# Designing a minibinder for bacterial ferritin

Target, bacterial ferritin: MLKNINYNILETITLISKSLYRYESYIKDAADCKACQELWSMFKEQREKELTMLLTELKRHMDEGLISFEGIDSRWLTGITE

Starting binder: EPLLSEKEQQILLIALYLYYKHGISKEEALKKAKEMVKESDDEDVSPDFIDDAKIVLNAFAPFIQ

Here is the predicted structure of the unmutated complex.
Amino acid sequence: MLKNINYNILETITLISKSLYRYESYIKDAADCKACQELWSMFKEQREKELTMLLTELKRHMDEGLISFEGIDSRWLTGITE
Amino acid sequence: EPLLSEKEQQILLIALYLYYKHGISKEEALKKAKEMVKESDDEDVSPDFIDDAKIVLNAFAPFIQ
Repeated sequence: MLKNINYNILETITLISKSLYRYESYIKDAADCKACQELWSMFKEQREKELTMLLTELKRHMDEGLISFEGIDSRWLTGITE
Repeated sequence: EPLLSEKEQQILLIALYLYYKHGISKEEALKKAKEMVKESDDEDVSPDFIDDAKIVLNAFAPFIQ
């Protein structure tokens, strides 16, 4: 369950991050349409808020040991003294 | 369908952990993560994965401070 939760958060972060690049391009394409520029800017702002929330949650999972690395030797990953 | 395959998700999560918790550079974190994940076929890793991974790692950069 927790493994899928972390992957779902990561998937959503990736999707939103790629969308933000598209909005930058869409604003440039809309040079002759101020209303369109404002529309894409509003979408960008909302996606940035969503991205911050998701990044913060994934950070919390890393800080609280809520991430597992199935099928690899995780001692090196989680060992601070090494 | 997911944007990232299961292997791509695992690689990216490991890379992000290395970057955030161990302070390994973004490029080295991806390299190490790919080495740590046993790959069987290239069909599970898209041509766009490296660029997508860099975008996500860059998004995490403010937390390093």

All structures and binding effects here are computed, not measured.

## Design 1: Phe63Tyr

Problem: Is Phe63Tyr predicted to improve or worsen binding?

Solution: Neither; it looks neutral. In the binder's third helix, phenylalanine touches target Leu55, Thr56 and Lys59, while tyrosine touches Thr52 and Leu55. The added hydroxyl seems to offer nothing, so the starting binder remains the reference.

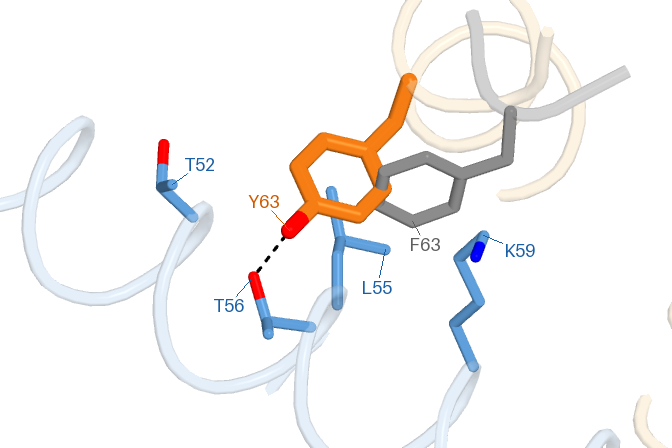
Phe63Tyr near target Thr52, Leu55, Thr56 and Lys59, with the old side chain gray, the new one orange and target residues blue. Only one of the repeated predictions is pictured each time, with dashes for its possible hydrogen bonds; the description keeps to bonds found in a majority of the models.

## Design 2: Ala59Glu

Problem: Is the Ala59Glu variant a weaker or stronger partner in the model?

Solution: Apparently neither. This third-helix position trades target Leu55 for Leu51. Glutamate finds no charged partner, though its carbon stem may substitute for alanine's small nonpolar contact. The reference stays.

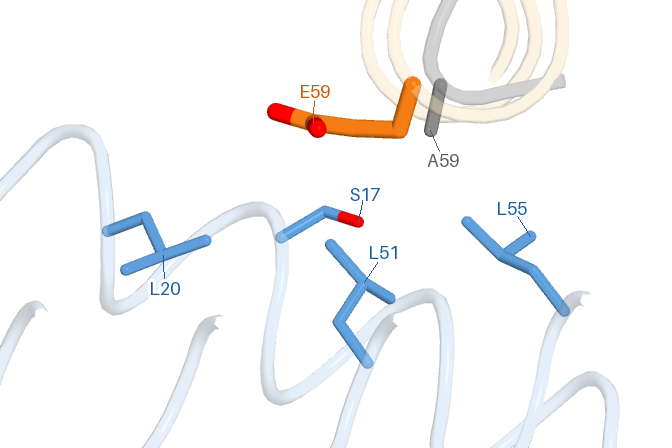
Ala59Glu near target Leu51 and Leu55.

## Design 3: Phe60Ile

Problem: Is Phe60Ile expected to make this binder stickier?

Solution: Yes, stickier. Phenylalanine reaches target Leu55, Lys59 and Met62, whereas isoleucine sits against Leu51 and Leu55. Binder Val56 and Ala59 now meet target Ser17, and binder Ile55 meets Lys18. The compact side chain may let the third helix seat better. This becomes the reference.

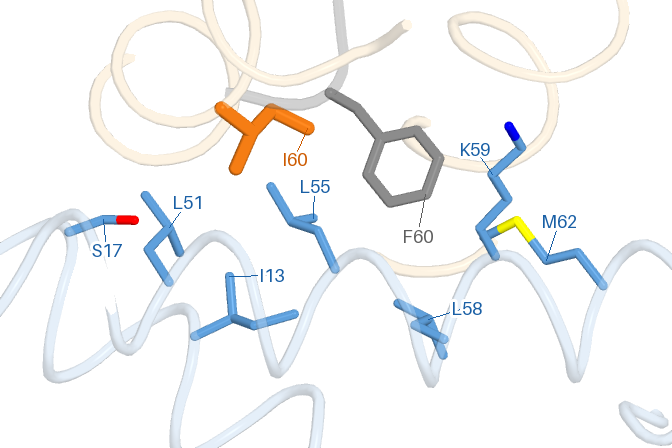
Phe60Ile near target Leu51, Leu55, Lys59 and Met62.

## Design 4: Ala29Gly

Problem: Does Ala29Gly improve or worsen predicted binding?

Solution: It worsens it. Neither residue keeps contact with the target, so the interface offers no direct explanation. Flexible glycine may destabilize the binder's second helix. Alanine stays.

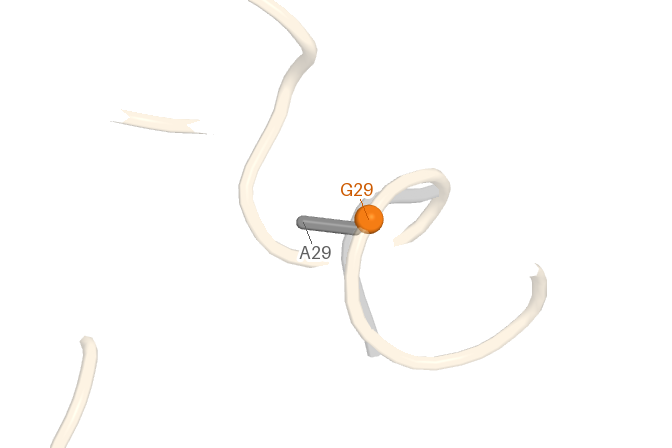
Ala29Gly, with no target residue close enough to draw.

## Design 5: Phe63Trp

Problem: Is the Phe63Trp variant computed to be a weaker or stronger partner?

Solution: Weaker, it appears. In the current reference, phenylalanine rests against target Glu48 and Leu51. Tryptophan lies along Thr52, Leu55, Thr56 and Lys59 instead, perhaps because its larger ring cannot fit the same spot. Phenylalanine stays.

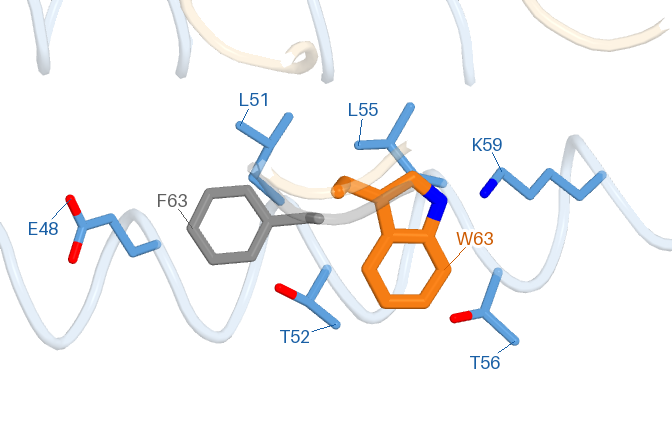
Phe63Trp near target Glu48, Leu51, Thr52, Leu55, Thr56 and Lys59.

## Design 6: Leu13Glu

Problem: Does Leu13Glu make the modelled binder stickier?

Solution: No, far less sticky. This first-helix leucine nestles among target Tyr7, Leu58, Ile67 and Phe69, while glutamate touches only Leu10. Placing an unpaired charge in such oily surroundings is probably costly. The substitution is dropped.

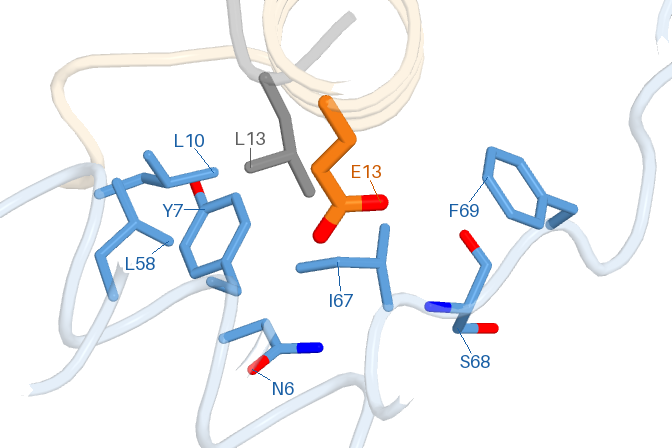
Leu13Glu near target Tyr7, Leu10, Leu58, Ile67 and Phe69.

## Design 7: Lys21Tyr

Problem: Can you tell whether Lys21Tyr improves or worsens computed binding?

Solution: It worsens it greatly. From the first helix, lysine touches target Met62 and forms a salt bridge with Asp63. Tyrosine hydrogen-bonds to Asp63 and touches Lys59, Met62 and Thr78, but binder Gln10 loses its hydrogen bond to target Glu70's backbone. The bulky ring may shift the helix. Lysine stays.

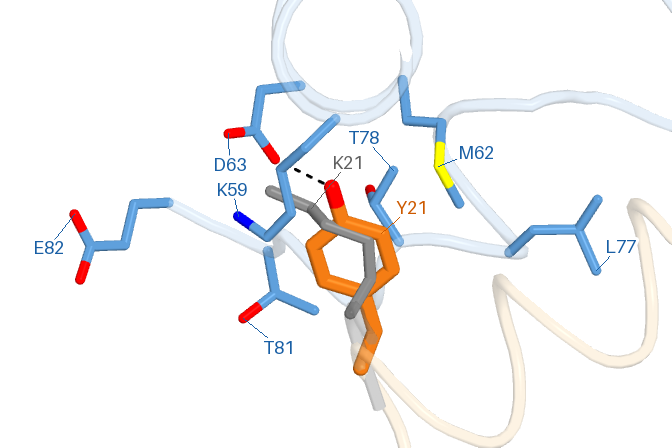
Lys21Tyr near target Lys59, Met62, Asp63 and Thr78.

## Design 8: Leu4Tyr

Problem: Should we expect the Leu4Tyr variant to be a weaker or stronger partner?

Solution: Weaker, it appears. In the binder's opening loop, leucine leans on target Thr14 while its backbone hydrogen-bonds to Glu11. Tyrosine loses that bond and only grazes Thr14 and Lys18, suggesting that the ring loosens this anchor. The reference stays.

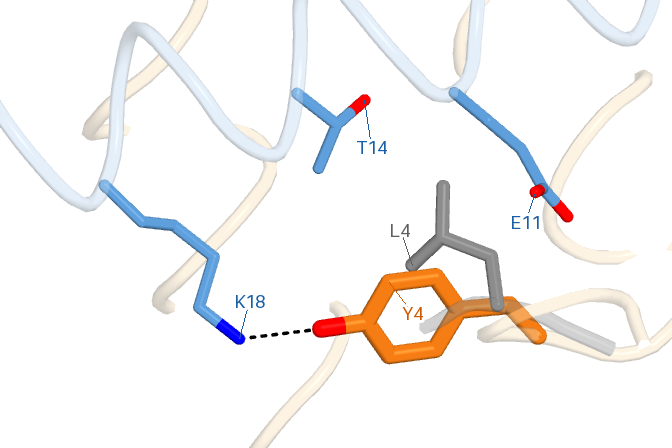
Leu4Tyr near target Glu11, Thr14 and Lys18.

## Design 9: His22Asp

Problem: Is the binder predicted to be stickier with His22Asp?

Solution: No, much less sticky. Histidine, late in the first helix, hydrogen-bonds to the backbone of target Leu77. Aspartate merely brushes Ile80. Shorter and normally unable to donate a hydrogen bond, it probably cannot hold this target loop. Histidine stays.

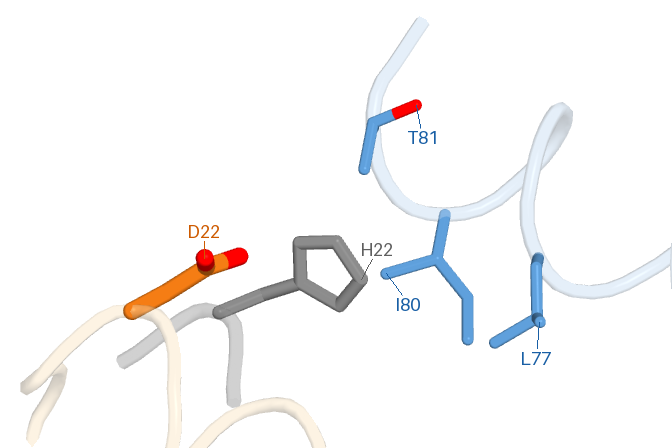
His22Asp near target Leu77 and Ile80.

## Design 10: Gln9Ala

Problem: Does the model have Gln9Ala improving or worsening binding?

Solution: Improving it. This first-helix position keeps its contact with target Tyr7 but gives up a hydrogen bond to Glu11. Meanwhile, binder Leu4 gains a backbone hydrogen bond to Tyr7 and touches Leu10. Small, helix-favoring alanine may let the opening loop settle closer. This becomes the reference.

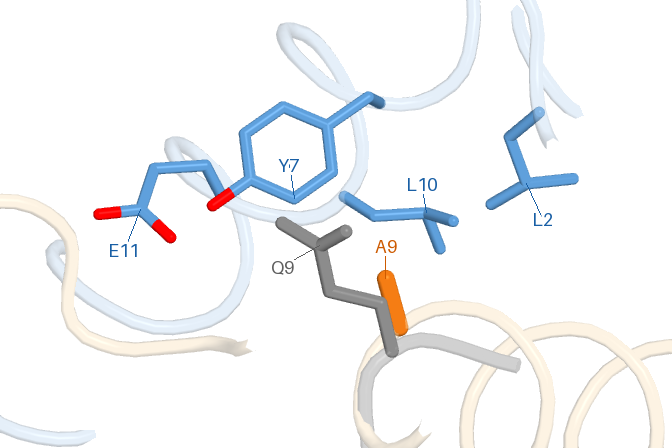
Gln9Ala near target Tyr7, Leu10 and Glu11.

## Design 11: Ile55His

Problem: Is the Ile55His variant predicted to be a weaker or stronger partner?

Solution: Much weaker, it appears. From the third helix, isoleucine spans target Ser17, Lys18 and Tyr21, while histidine retains only Tyr21. A flat, polar ring probably covers this surface less well than a branched hydrocarbon. Isoleucine stays.

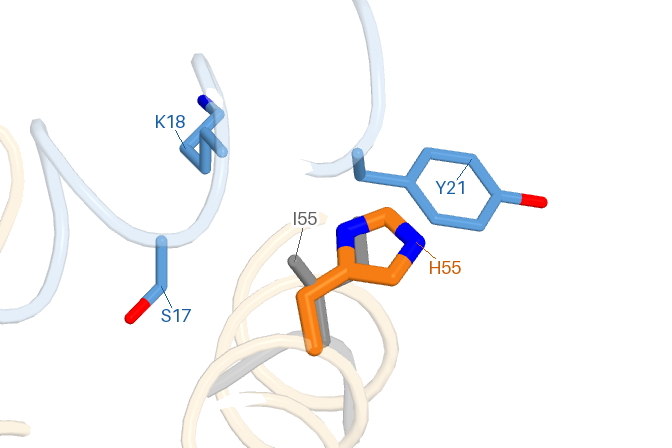
Ile55His near target Ser17, Lys18 and Tyr21.

## Design 12: Leu13Ala

Problem: Does Leu13Ala make this binder stickier in the prediction?

Solution: No, about equally sticky. Leucine now touches target Leu2, Leu10, Ile67 and Phe69, and alanine keeps only Leu10. Glutamate was similarly limited to Leu10, so its penalty likely came from charge rather than lost contacts. The reference stays.

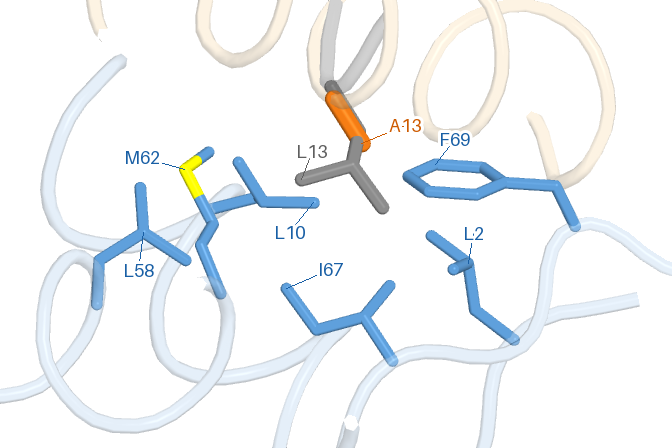
Leu13Ala near target Leu2, Leu10, Ile67 and Phe69.

## Design 13: Leu13Ile

Problem: Is Leu13Ile expected to improve or worsen binding?

Solution: Neither; it looks neutral. Isoleucine keeps leucine's target partners and adds Leu58. The position seems to accept nonpolar side chains without rewarding extra contact. Leucine stays.

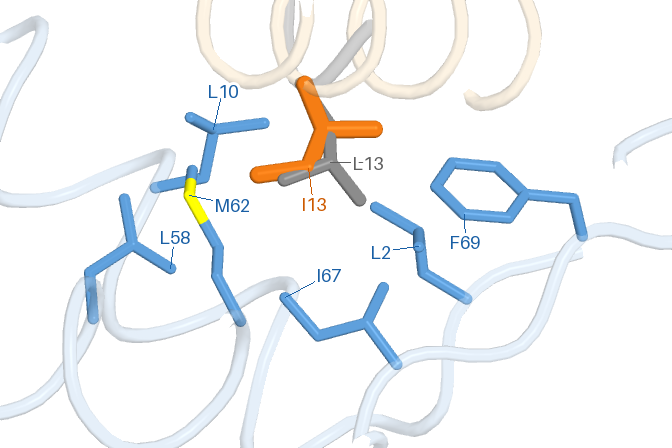
Leu13Ile near target Leu2, Leu10, Leu58, Ile67 and Phe69.

## Design 14: Ile60Leu

Problem: Is the modelled Ile60Leu variant a weaker or stronger partner?

Solution: Weaker, it appears. Isoleucine fits against target Leu51 and Leu55, but leucine only skims Leu55. The third helix also loses the Ser17 and Lys18 contacts that arrived with isoleucine. Since these side chains are isomers, branching near the backbone probably matters. The reference stays.

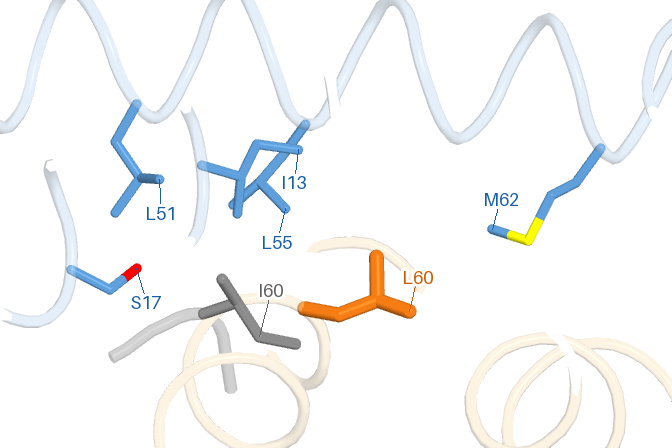
Ile60Leu near target Ser17, Leu51 and Leu55.

## Design 15: Ile60Arg

Problem: Is Ile60Arg computed to make this binder stickier?

Solution: No, less sticky. Arginine gives up target Leu51 and Leu55 and finds no lasting partner. Binder Ile55 and Val56 again lose target Lys18 and Ser17, respectively. A long, charged side chain seems ill-suited to this nonpolar patch. Isoleucine stays.

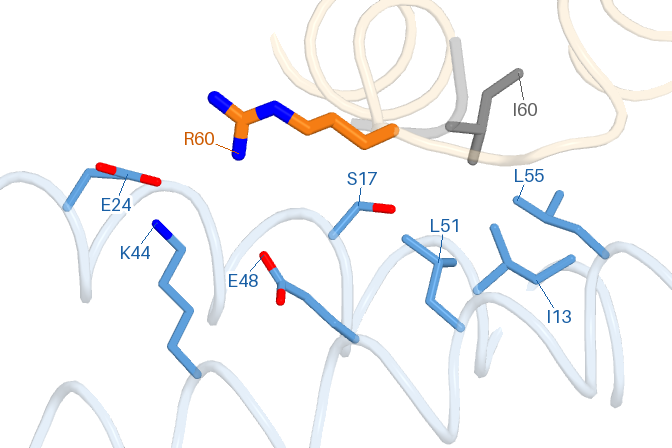
Ile60Arg near target Ser17, Leu51 and Leu55.

## Design 16: Leu18Arg

Problem: Can you tell whether Leu18Arg improves or worsens predicted binding?

Solution: It improves it. This first-helix position exchanges target Trp76 for Ile80. Binder Lys7 and Ile11 pick up Trp76, and binder Ile14 reaches Ile80, although binder Leu13 loses target Leu2 and Phe69. Arginine forms no salt bridge, so the gain may come from a rearranged target tail. This becomes the reference.

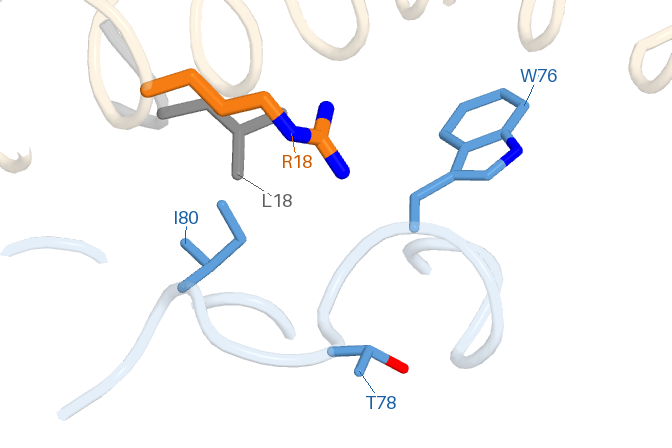
Leu18Arg near target Trp76 and Ile80.

## Design 17: Lys21Ser

Problem: Is the Lys21Ser variant expected to be a weaker or stronger partner?

Solution: Apparently neither. Serine loses the salt bridge to target Asp63 and scarcely reaches Lys59 and Met62, which lysine touches. The bridge thus seems dispensable, pointing to bulk as tyrosine's likelier problem. The reference stays.

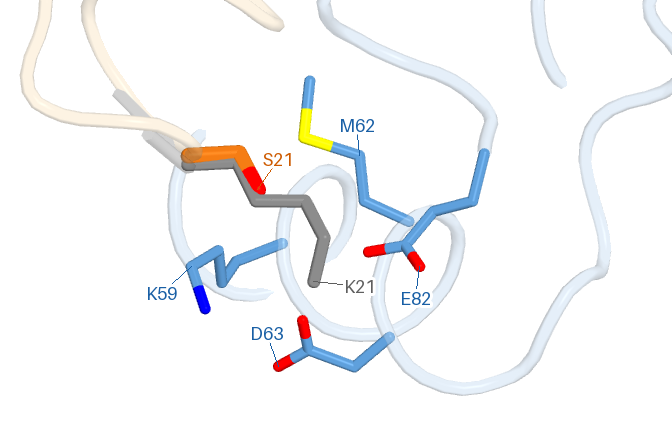
Lys21Ser near target Lys59, Met62 and Asp63.

## The overall best design

Design 16 carries Phe60Ile, Gln9Ala and Leu18Arg. It is predicted to bind far better than the starting binder, with a confidently modelled interface.

Its sequence: EPLLSEKEAQILLIALYRYYKHGISKEEALKKAKEMVKESDDEDVSPDFIDDAKIVLNAIAPFIQ

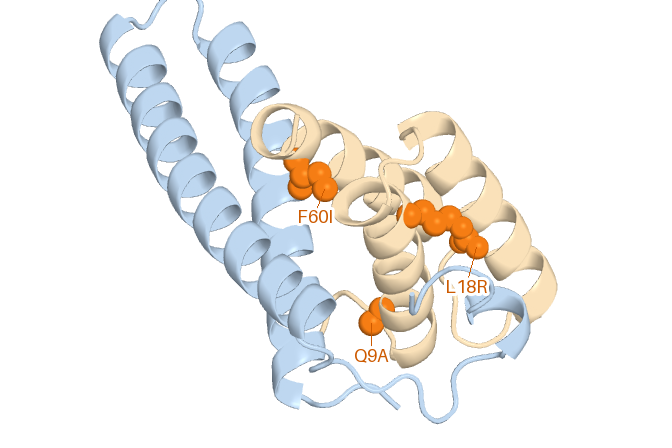
The whole final complex, with the target pale blue, the binder pale orange and side chains that differ from the start as orange spheres.

## What this target wants

The predictions favor branched nonpolar side chains on the binder's third helix: Ile55 against target Ser17, Lys18 and Tyr21, and Ile60 against target Leu51 and Leu55. Nearby, binder position 63 accepts phenylalanine and, on the starting binder, tyrosine.

At the binder's front end, they favor Leu4, anchored to target Tyr7 and Glu11, with a small Ala9 close by. Along the first helix, position 13 should stay nonpolar, though its size is flexible, and position 21 accepts lysine or serine. Binder Arg18 and the hydrogen-bonding His22 engage the target's tail around Ile80. Binder Tyr17, Tyr20 and Asp52 also contact the target but are untested.

The predictions disfavor glutamate at binder position 13, aspartate at 22, histidine at 55, leucine, phenylalanine or arginine at 60, and glycine at 29. They also disfavor bulkier rings at 4, 21 and 63, where even added contacts need not bring a better fit.